# An antibody Fv against an Edwardsiella ABM domain protein

The target was an ABM domain-containing protein from Edwardsiella, possibly a single domain of it. Its site ran from a helical stretch bearing F73, L77 and I80, through the E81–C84 loop, into a strand bearing V87, E88 and I89.

Target sequence: MSEVRIVATLVASAGQQEAVRHAALQLVEPSRAEAGNVRYDLHQEEGQAATLVFFEIWQSPQALTQHEKSAHFAAFLQAIEGRCASVEITRLRQIA

Starting Fv: VH: QVQLVQSGAEVKKPGASVKVSCKASGYTSNGDAISWVRQAPGQGLEWMGWILPIFSVTNYAQKLQGRVTMTTDTSTSTAYMELRSLRSDDTAVYYCARFNFFSIKQDGLWGRGTLVTVSS VL: DIQMTQSPSSVSASVGDRVTITCRASQGINNRLAWYQQKPGKAPKLLIYAGSSLQSGVPSRFSGSGSGTDFTLTISSLQPEDFATYYCQQYGSPSLTFGGGTKVEIK

A model of the two together, with the target as the first chain:
Amino acid sequence: MSEVRIVATLVASAGQQEAVRHAALQLVEPSRAEAGNVRYDLHQEEGQAATLVFFEIWQSPQALTQHEKSAHFAAFLQAIEGRCASVEITRLRQIA
Amino acid sequence: QVQLVQSGAEVKKPGASVKVSCKASGYTSNGDAISWVRQAPGQGLEWMGWILPIFSVTNYAQKLQGRVTMTTDTSTSTAYMELRSLRSDDTAVYYCARFNFFSIKQDGLWGRGTLVTVSS
Amino acid sequence: DIQMTQSPSSVSASVGDRVTITCRASQGINNRLAWYQQKPGKAPKLLIYAGSSLQSGVPSRFSGSGSGTDFTLTISSLQPEDFATYYCQQYGSPSLTFGGGTKVEIK
């Protein structure tokens, strides 16, 4: 079983902070309810109201794929489409 | 500067499949989707679908559901569009284009097109 | 899918004329509207994004306007190189549908 560890950083475009924040918040509980989810935590960067950070751990690459195919993920993507200045996804290997 | 380089023209028989490639030469970002658009001779532009590689998410035009598959190979920065069960009315120029999924701003980056001819 | 109704389907015009092309979306698209110019044998060229934002390198005689469901491309003084087909495209939904096109022809 190969866990997948992700840090996802979203920077909302000017005037889109509340819409992106709301969409991100709506994503949390349905994602935590997925059988393959180990961790799903949403953060706002201190001092940077437009910057949101997800910490995610999935049981396997297949679990992540199922998440990305879910209805709640589709709704999230639709809600943030065109509203971000940047989206960065970092896949991590735990080394300590 | 980024270019989208498409595979060469193809001639196919009805019932066959075609797979067109679109390679990005240069920098791309996490938010870049690849959209596929076709144009039959003398006709307008028809959107076929897009793939957002960062999440492996696809969205296909309703008309093409079940016949089209879009994939990427991130190691070669190449997107693919496969159209199955070809018919003569699939004869068209097939374009790939970059679509910025997360931003309202678009940059207008298009491939030069790939002619696919379907004939008996 | 959001349907895009583009009009007119063609227009005959002379150099120097003002040309107006309209697109109507079947539902609101939050100004996610692009205008393209296409010449025979070439890929479409982006002119306008976000309803009214002029793409870099595009002449200022091109302008976009409108909001909600109704959008307009205007060429303030038609030049010889502007004889082409023009398309709108919405990107306010997951489906990126095009209008039917407007062929601008020399009179």

Residues are numbered sequentially along each chain; binder residues carry VH or VL, and the rest are the target's. Nothing was measured: every structure and outcome here came from a prediction model. Each trial was built on the running best and compared with it.

## CDR-H3 and its neighbors

Trial 1 made VH I104S, at an isoleucine whose backbone hydrogen-bonded to that of G82. Predicted affinity held steady, and the running best stood. Serine kept the bond, as a main-chain contact would allow, although VL R32 lost its own bond to G82.

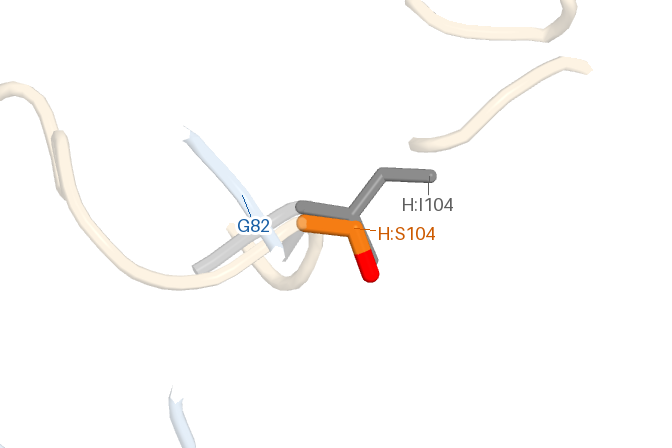
VH I104S beside G82, with the old side chain gray, the new one orange and target residues blue. The close-ups each come from a single predicted structure, whose polar contacts are dashed; the text follows the consensus of the predictions, so the two can differ.

Trial 2 paired VH F102M with VL S93Y. The phenylalanine lay against L77, I80 and V87 and made backbone hydrogen bonds with G82, R83 and C84; the serine grazed E81. The modelled interface was much less stable, with no reliable placement of the Fv. Flexible methionine may have replaced the ring poorly, but the tyrosine could also have contributed.

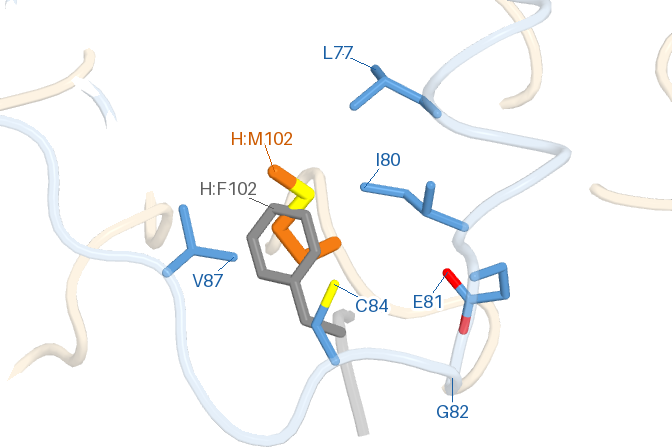
VH F102M with L77, I80, G82, C84 and V87.

Trial 3 combined VH N30Y, at a hydrogen bond to E88, with VH F101V, at a ring that touched L77 and E81 while its backbone bonded to G82. The pair was predicted to be strongly unfavorable for binding. No dependable complex emerged; either the lost amide or the lost ring could have been responsible.

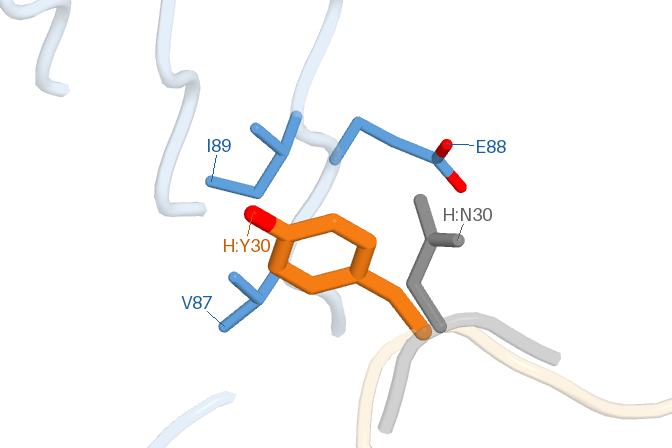
VH N30Y, overlaid on the earlier pose, with V87, E88 and I89.

Trial 4 introduced VH F99R and VL P94L, replacing residues that only brushed E81. Predicted affinity went up, and this became the running best. VH R99 formed a salt bridge with E81, while VL L94 settled against A74, L77 and Q78. Pairing the carboxylate and covering the helix both made chemical sense, though their shares could not be separated.

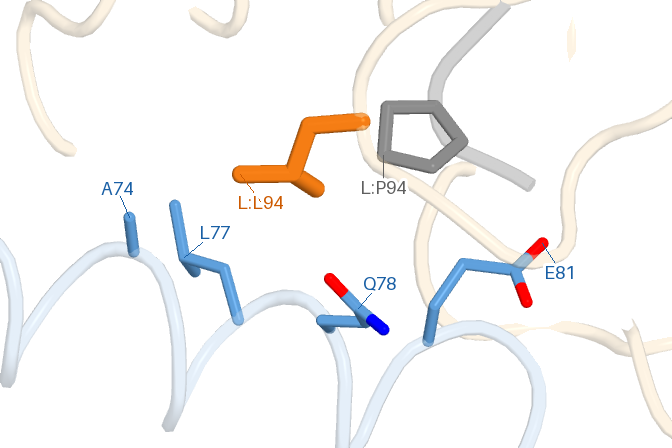
VL P94L with A74, L77, Q78 and E81.

## CDR-H2, the helix and the strand

Trial 5 made VH I54V/V57I, where the isoleucine touched I89 and the valine touched E68, F73 and L77. The computed interface was less stable. VH V54 still reached I89, but VH I57 kept only E68 and F73, and VL L94 also lost L77. Poorer coverage of that leucine was a possible cause.

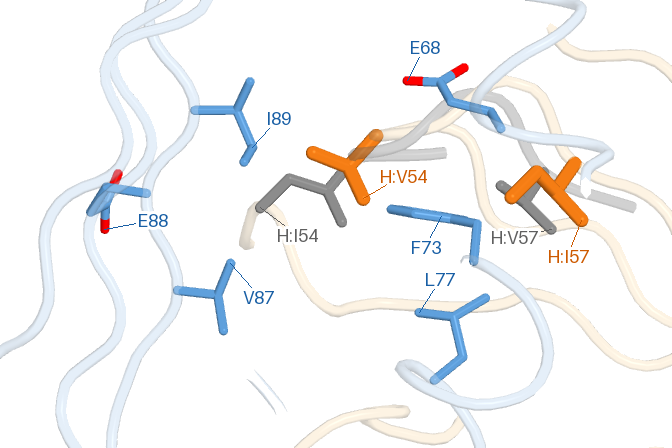
VH I54V/V57I with E68, F73, L77, V87 and I89.

Trial 6 tried VH I54F/F102M, changing the contact with I89 and the ring then resting on I80, C84 and V87. This was predicted to be very unfavorable, and the binding mode became uncertain. Both variants carrying VH F102M had now fared badly, suggesting that the ring mattered, though neither isolated it.

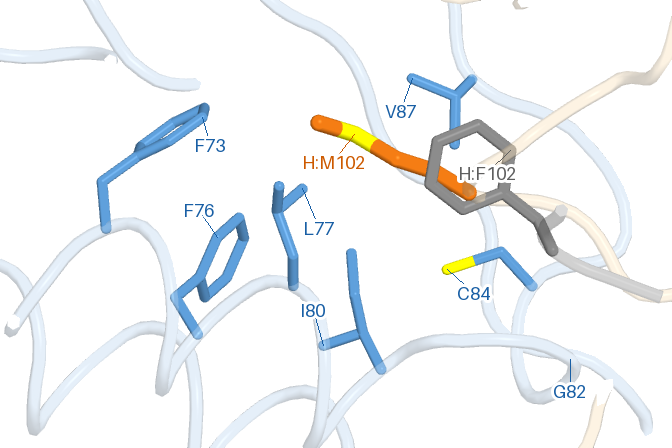
VH F102M with F73, L77, I80, C84 and V87.

Trial 7 was VH I54Y/F55N. Both original residues touched I89, and the phenylalanine also covered F73 and L77. Expected affinity fell sharply, and the model could not place the Fv with confidence. A small amide would be poor cover for this hydrophobic patch, and the tyrosine may have added crowding.

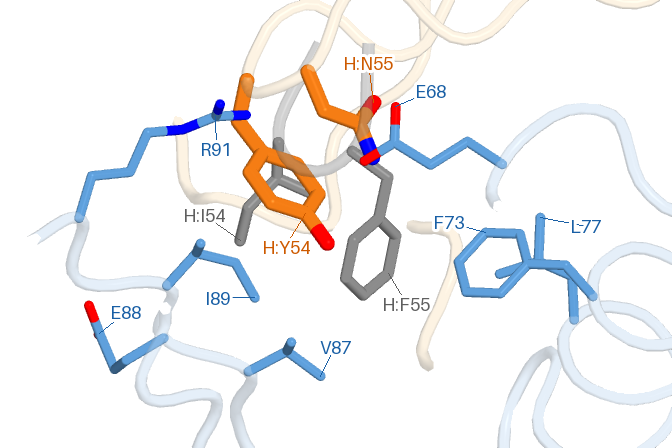
VH I54Y/F55N, overlaid on the earlier pose, with F73, L77, V87 and I89.

Trial 8 made VH F55N/S56K, replacing the same ring and a serine that skimmed E68. The predicted interface was far less stable, again without a trustworthy pose. Any attraction between lysine and E68 presumably could not make up for the missing ring.

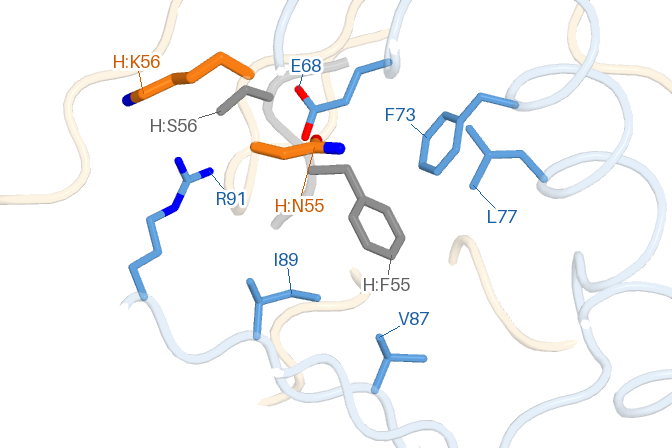
VH F55N/S56K, overlaid on the earlier pose, with E68, F73, L77 and I89.

Trial 9 changed only the isoleucine against I89, with VH I54W. The mutation was computed to be strongly unfavorable and left no well-defined complex. The indole was probably too bulky for the space beside the strand.

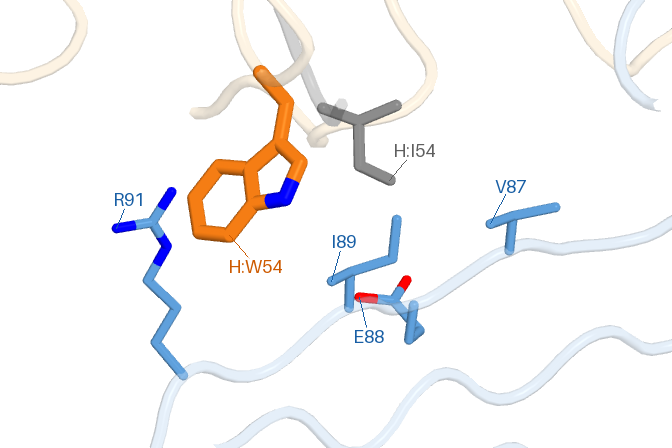
VH I54W with V87, E88, I89 and R91.

Trial 10 tested VH I54F alone at the same I89 contact. Modelled affinity went down. The ring reached I89 and VH F102 gained L77, but VH N30 lost its bond to E88, and both VH F55 and VL L94 lost L77. The larger residue seemed to shift its neighbors. This loss was milder than in trial 6, implicating VH F102M in the extra damage there.

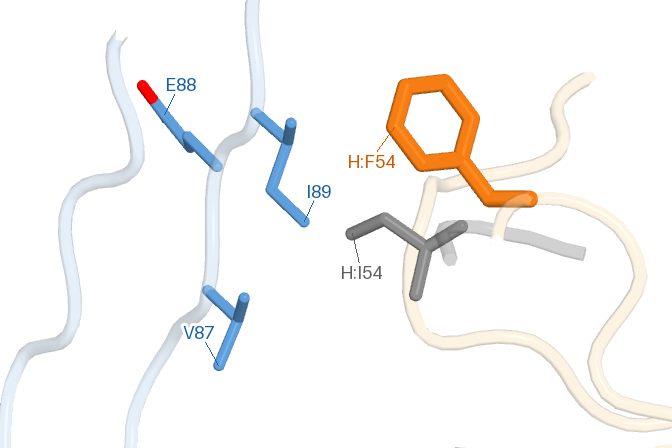
VH I54F with V87, E88 and I89.

Trial 11 made VH I54Y/F55S, again at the residues that together covered F73, L77 and I89. The interface was predicted to be much less stable, and its geometry was unresolved. Serine would leave the patch exposed, although every replacement of VH F55 had come with a second mutation.

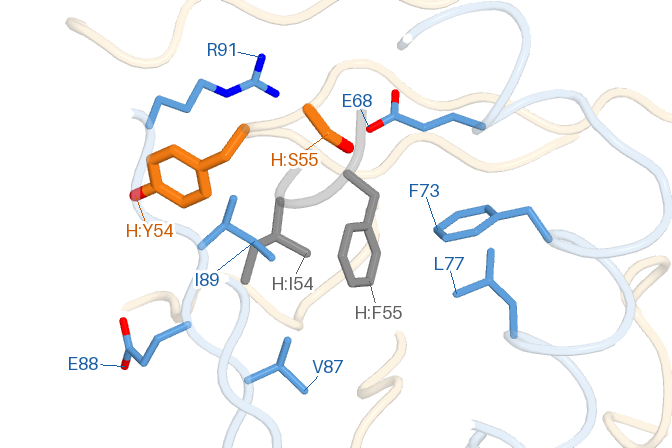
VH I54Y/F55S, overlaid on the earlier pose, with F73, L77, V87 and I89.

## Around the E81–C84 loop

Trial 12 joined VH W50M, at a residue without consistent target contact, to VH F101Q, at the ring against L77 and E81. The prediction was very unfavorable for binding, with no credible pose. Glutamine may have covered L77 poorly, or the tryptophan may have been supporting the binder's own loops.

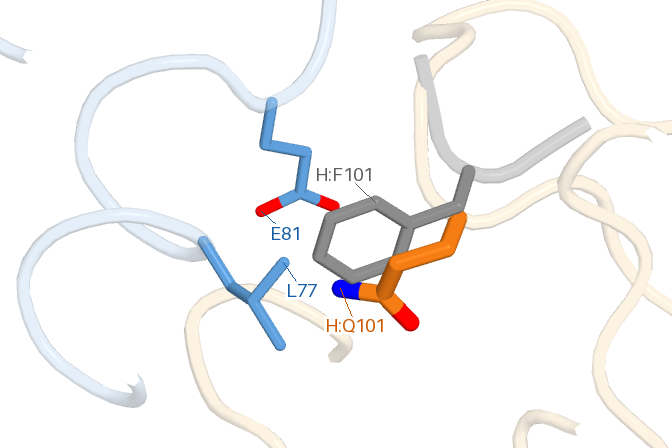
VH F101Q with L77 and E81.

Trial 13 combined VH S103Q and VL S93Q; the first serine lightly touched G82 and C84, the second Q78. Computed affinity rose, and both mutations entered the running best. VH Q103 hydrogen-bonded to the backbone of A85, whereas VL Q93 only grazed Q78 and E81. The longer reach to A85 was the more obvious explanation, but neither mutation was tested alone.

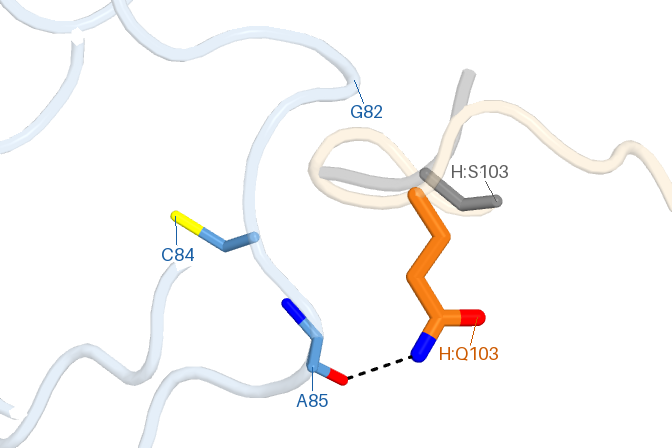
VH S103Q with G82, C84 and A85.

Trial 14 made VH N30W/F101R, replacing the partner of E88 and the ring over L77 and E81. The modelled interface was far less stable, and no pose could be trusted. Arginine near E81 evidently did not suffice, perhaps because the hydrophobic contact was lost or the tryptophan did not fit.

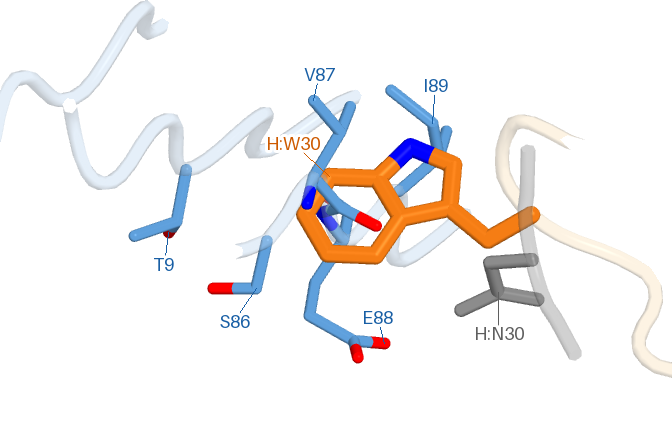
VH N30W, overlaid on the earlier pose, with V87, E88 and I89.

Trial 15 changed that same ring by itself, with VH F101I. This was predicted to be strongly unfavorable. The backbone bond to G82 survived, but the contacts with L77 and E81 went, and VL L94 lost A74. New contacts from VH F55 to E68 and VH F102 to L77 did not compensate. Hydrophobicity alone seemed insufficient here: the ring's reach and flat shape probably mattered, consistent with the variants carrying valine, glutamine and arginine.

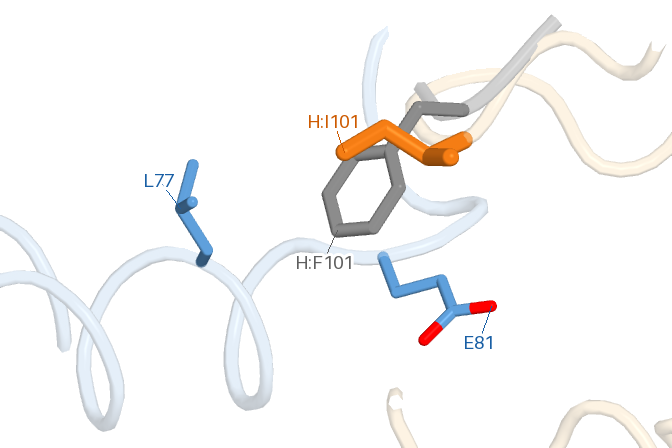
VH F101I with L77 and E81.

## The rim of the interface

Trial 16 made VH V57Y, at a valine then touching F73 and L77. Predicted affinity went up, giving a new running best. The tyrosine kept L77 but not F73, and VL R32 gained a contact with E81. A broader ring may have covered L77 better, but the contacts did not fully explain the gain.

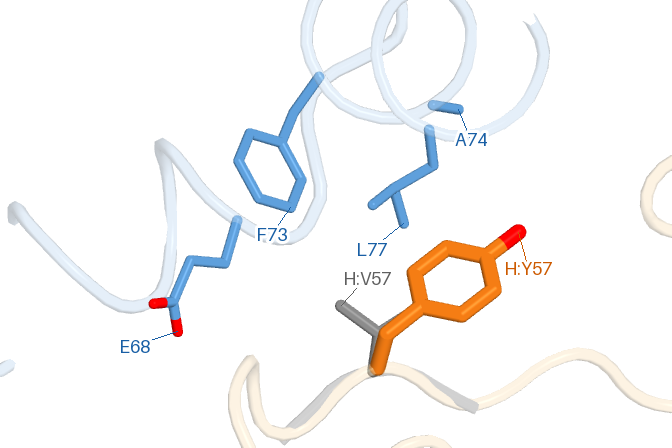
VH V57Y with E68, F73, A74 and L77.

Trial 17 paired VH I104L with VL L94A. The isoleucine by now only brushed G82, while the leucine lay against A74, L77 and Q78. The computed interface was much less stable. VH L104 made a backbone bond to G82, but VL A94 held no consistent contact, VH F55 lost I89, and VL R32 lost its packing and salt bridge with E81. Since VH position 104 had tolerated serine, uncovering the helix was the likelier cause.

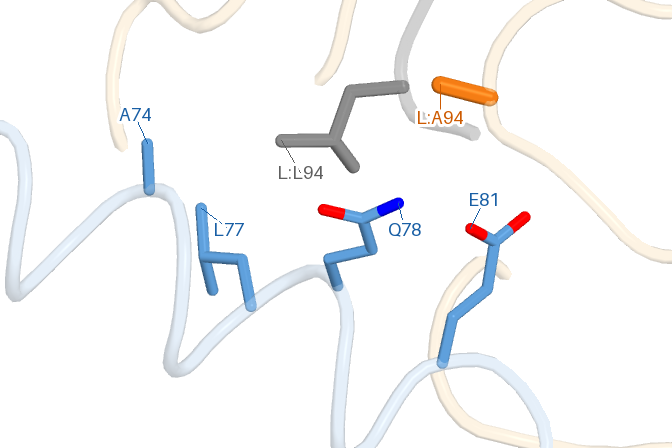
VL L94A with A74, L77, Q78 and E81.

Trial 18 made VH Y57V/I104V, changing the tyrosine on L77 and the isoleucine near G82. The pair was predicted to be unfavorable. VH V57 touched F73 and L77, and VH V104 touched G82, but E81 lost its salt bridge with VL R32 and its contact with VL Y91. This fitted the preference for tyrosine in trial 16, though the second mutation may have contributed.

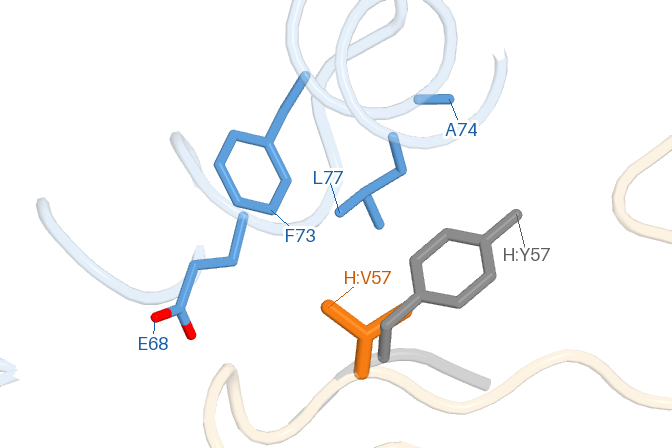
VH Y57V with E68, F73, A74 and L77.

## The whole interface

The best design overall came from trial 16 and carried VH V57Y/F99R/S103Q and VL S93Q/P94L. Its interface was confidently modelled, and it was predicted to bind far better than the start.

Final Fv: VH: QVQLVQSGAEVKKPGASVKVSCKASGYTSNGDAISWVRQAPGQGLEWMGWILPIFSYTNYAQKLQGRVTMTTDTSTSTAYMELRSLRSDDTAVYYCARRNFFQIKQDGLWGRGTLVTVSS VL: DIQMTQSPSSVSASVGDRVTITCRASQGINNRLAWYQQKPGKAPKLLIYAGSSLQSGVPSRFSGSGSGTDFTLTISSLQPEDFATYYCQQYGQLSLTFGGGTKVEIK

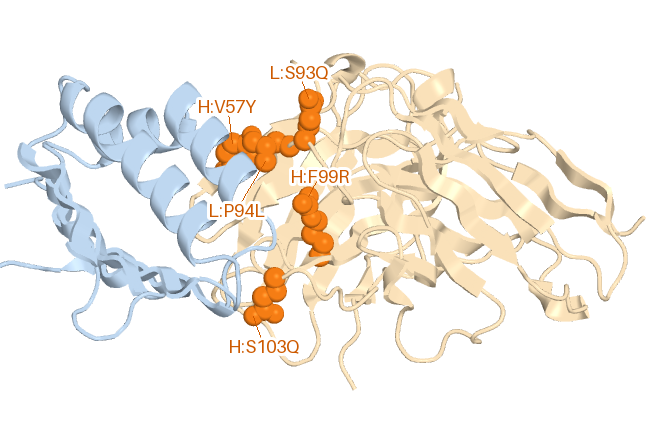
The final complex, with the target pale blue, the binder pale orange and side chains that differ from the start as orange spheres.

The predictions favored broad hydrophobic cover of the helix and strand: phenylalanine at VH 55, 101 and 102, tyrosine at VH 57 and leucine at VL 94, with L77 at the center. VH 54 suited isoleucine, against V87 and I89. Around this core they favored polar partners: VH R99 and VL R32 for E81, VH N30 for E88, VH Q103 for the backbone of A85, and main-chain pairing between CDR-H3 and G82–C84. VH 104 appeared more tolerant.

They argued against aromatic bulk at VH 54 and against replacing the ring at VH 101. With less certainty, because those mutations came in pairs, they also disfavored small polar residues at VH 55, methionine at VH 102, large rings at VH 30 and a shorter side chain at VL 94.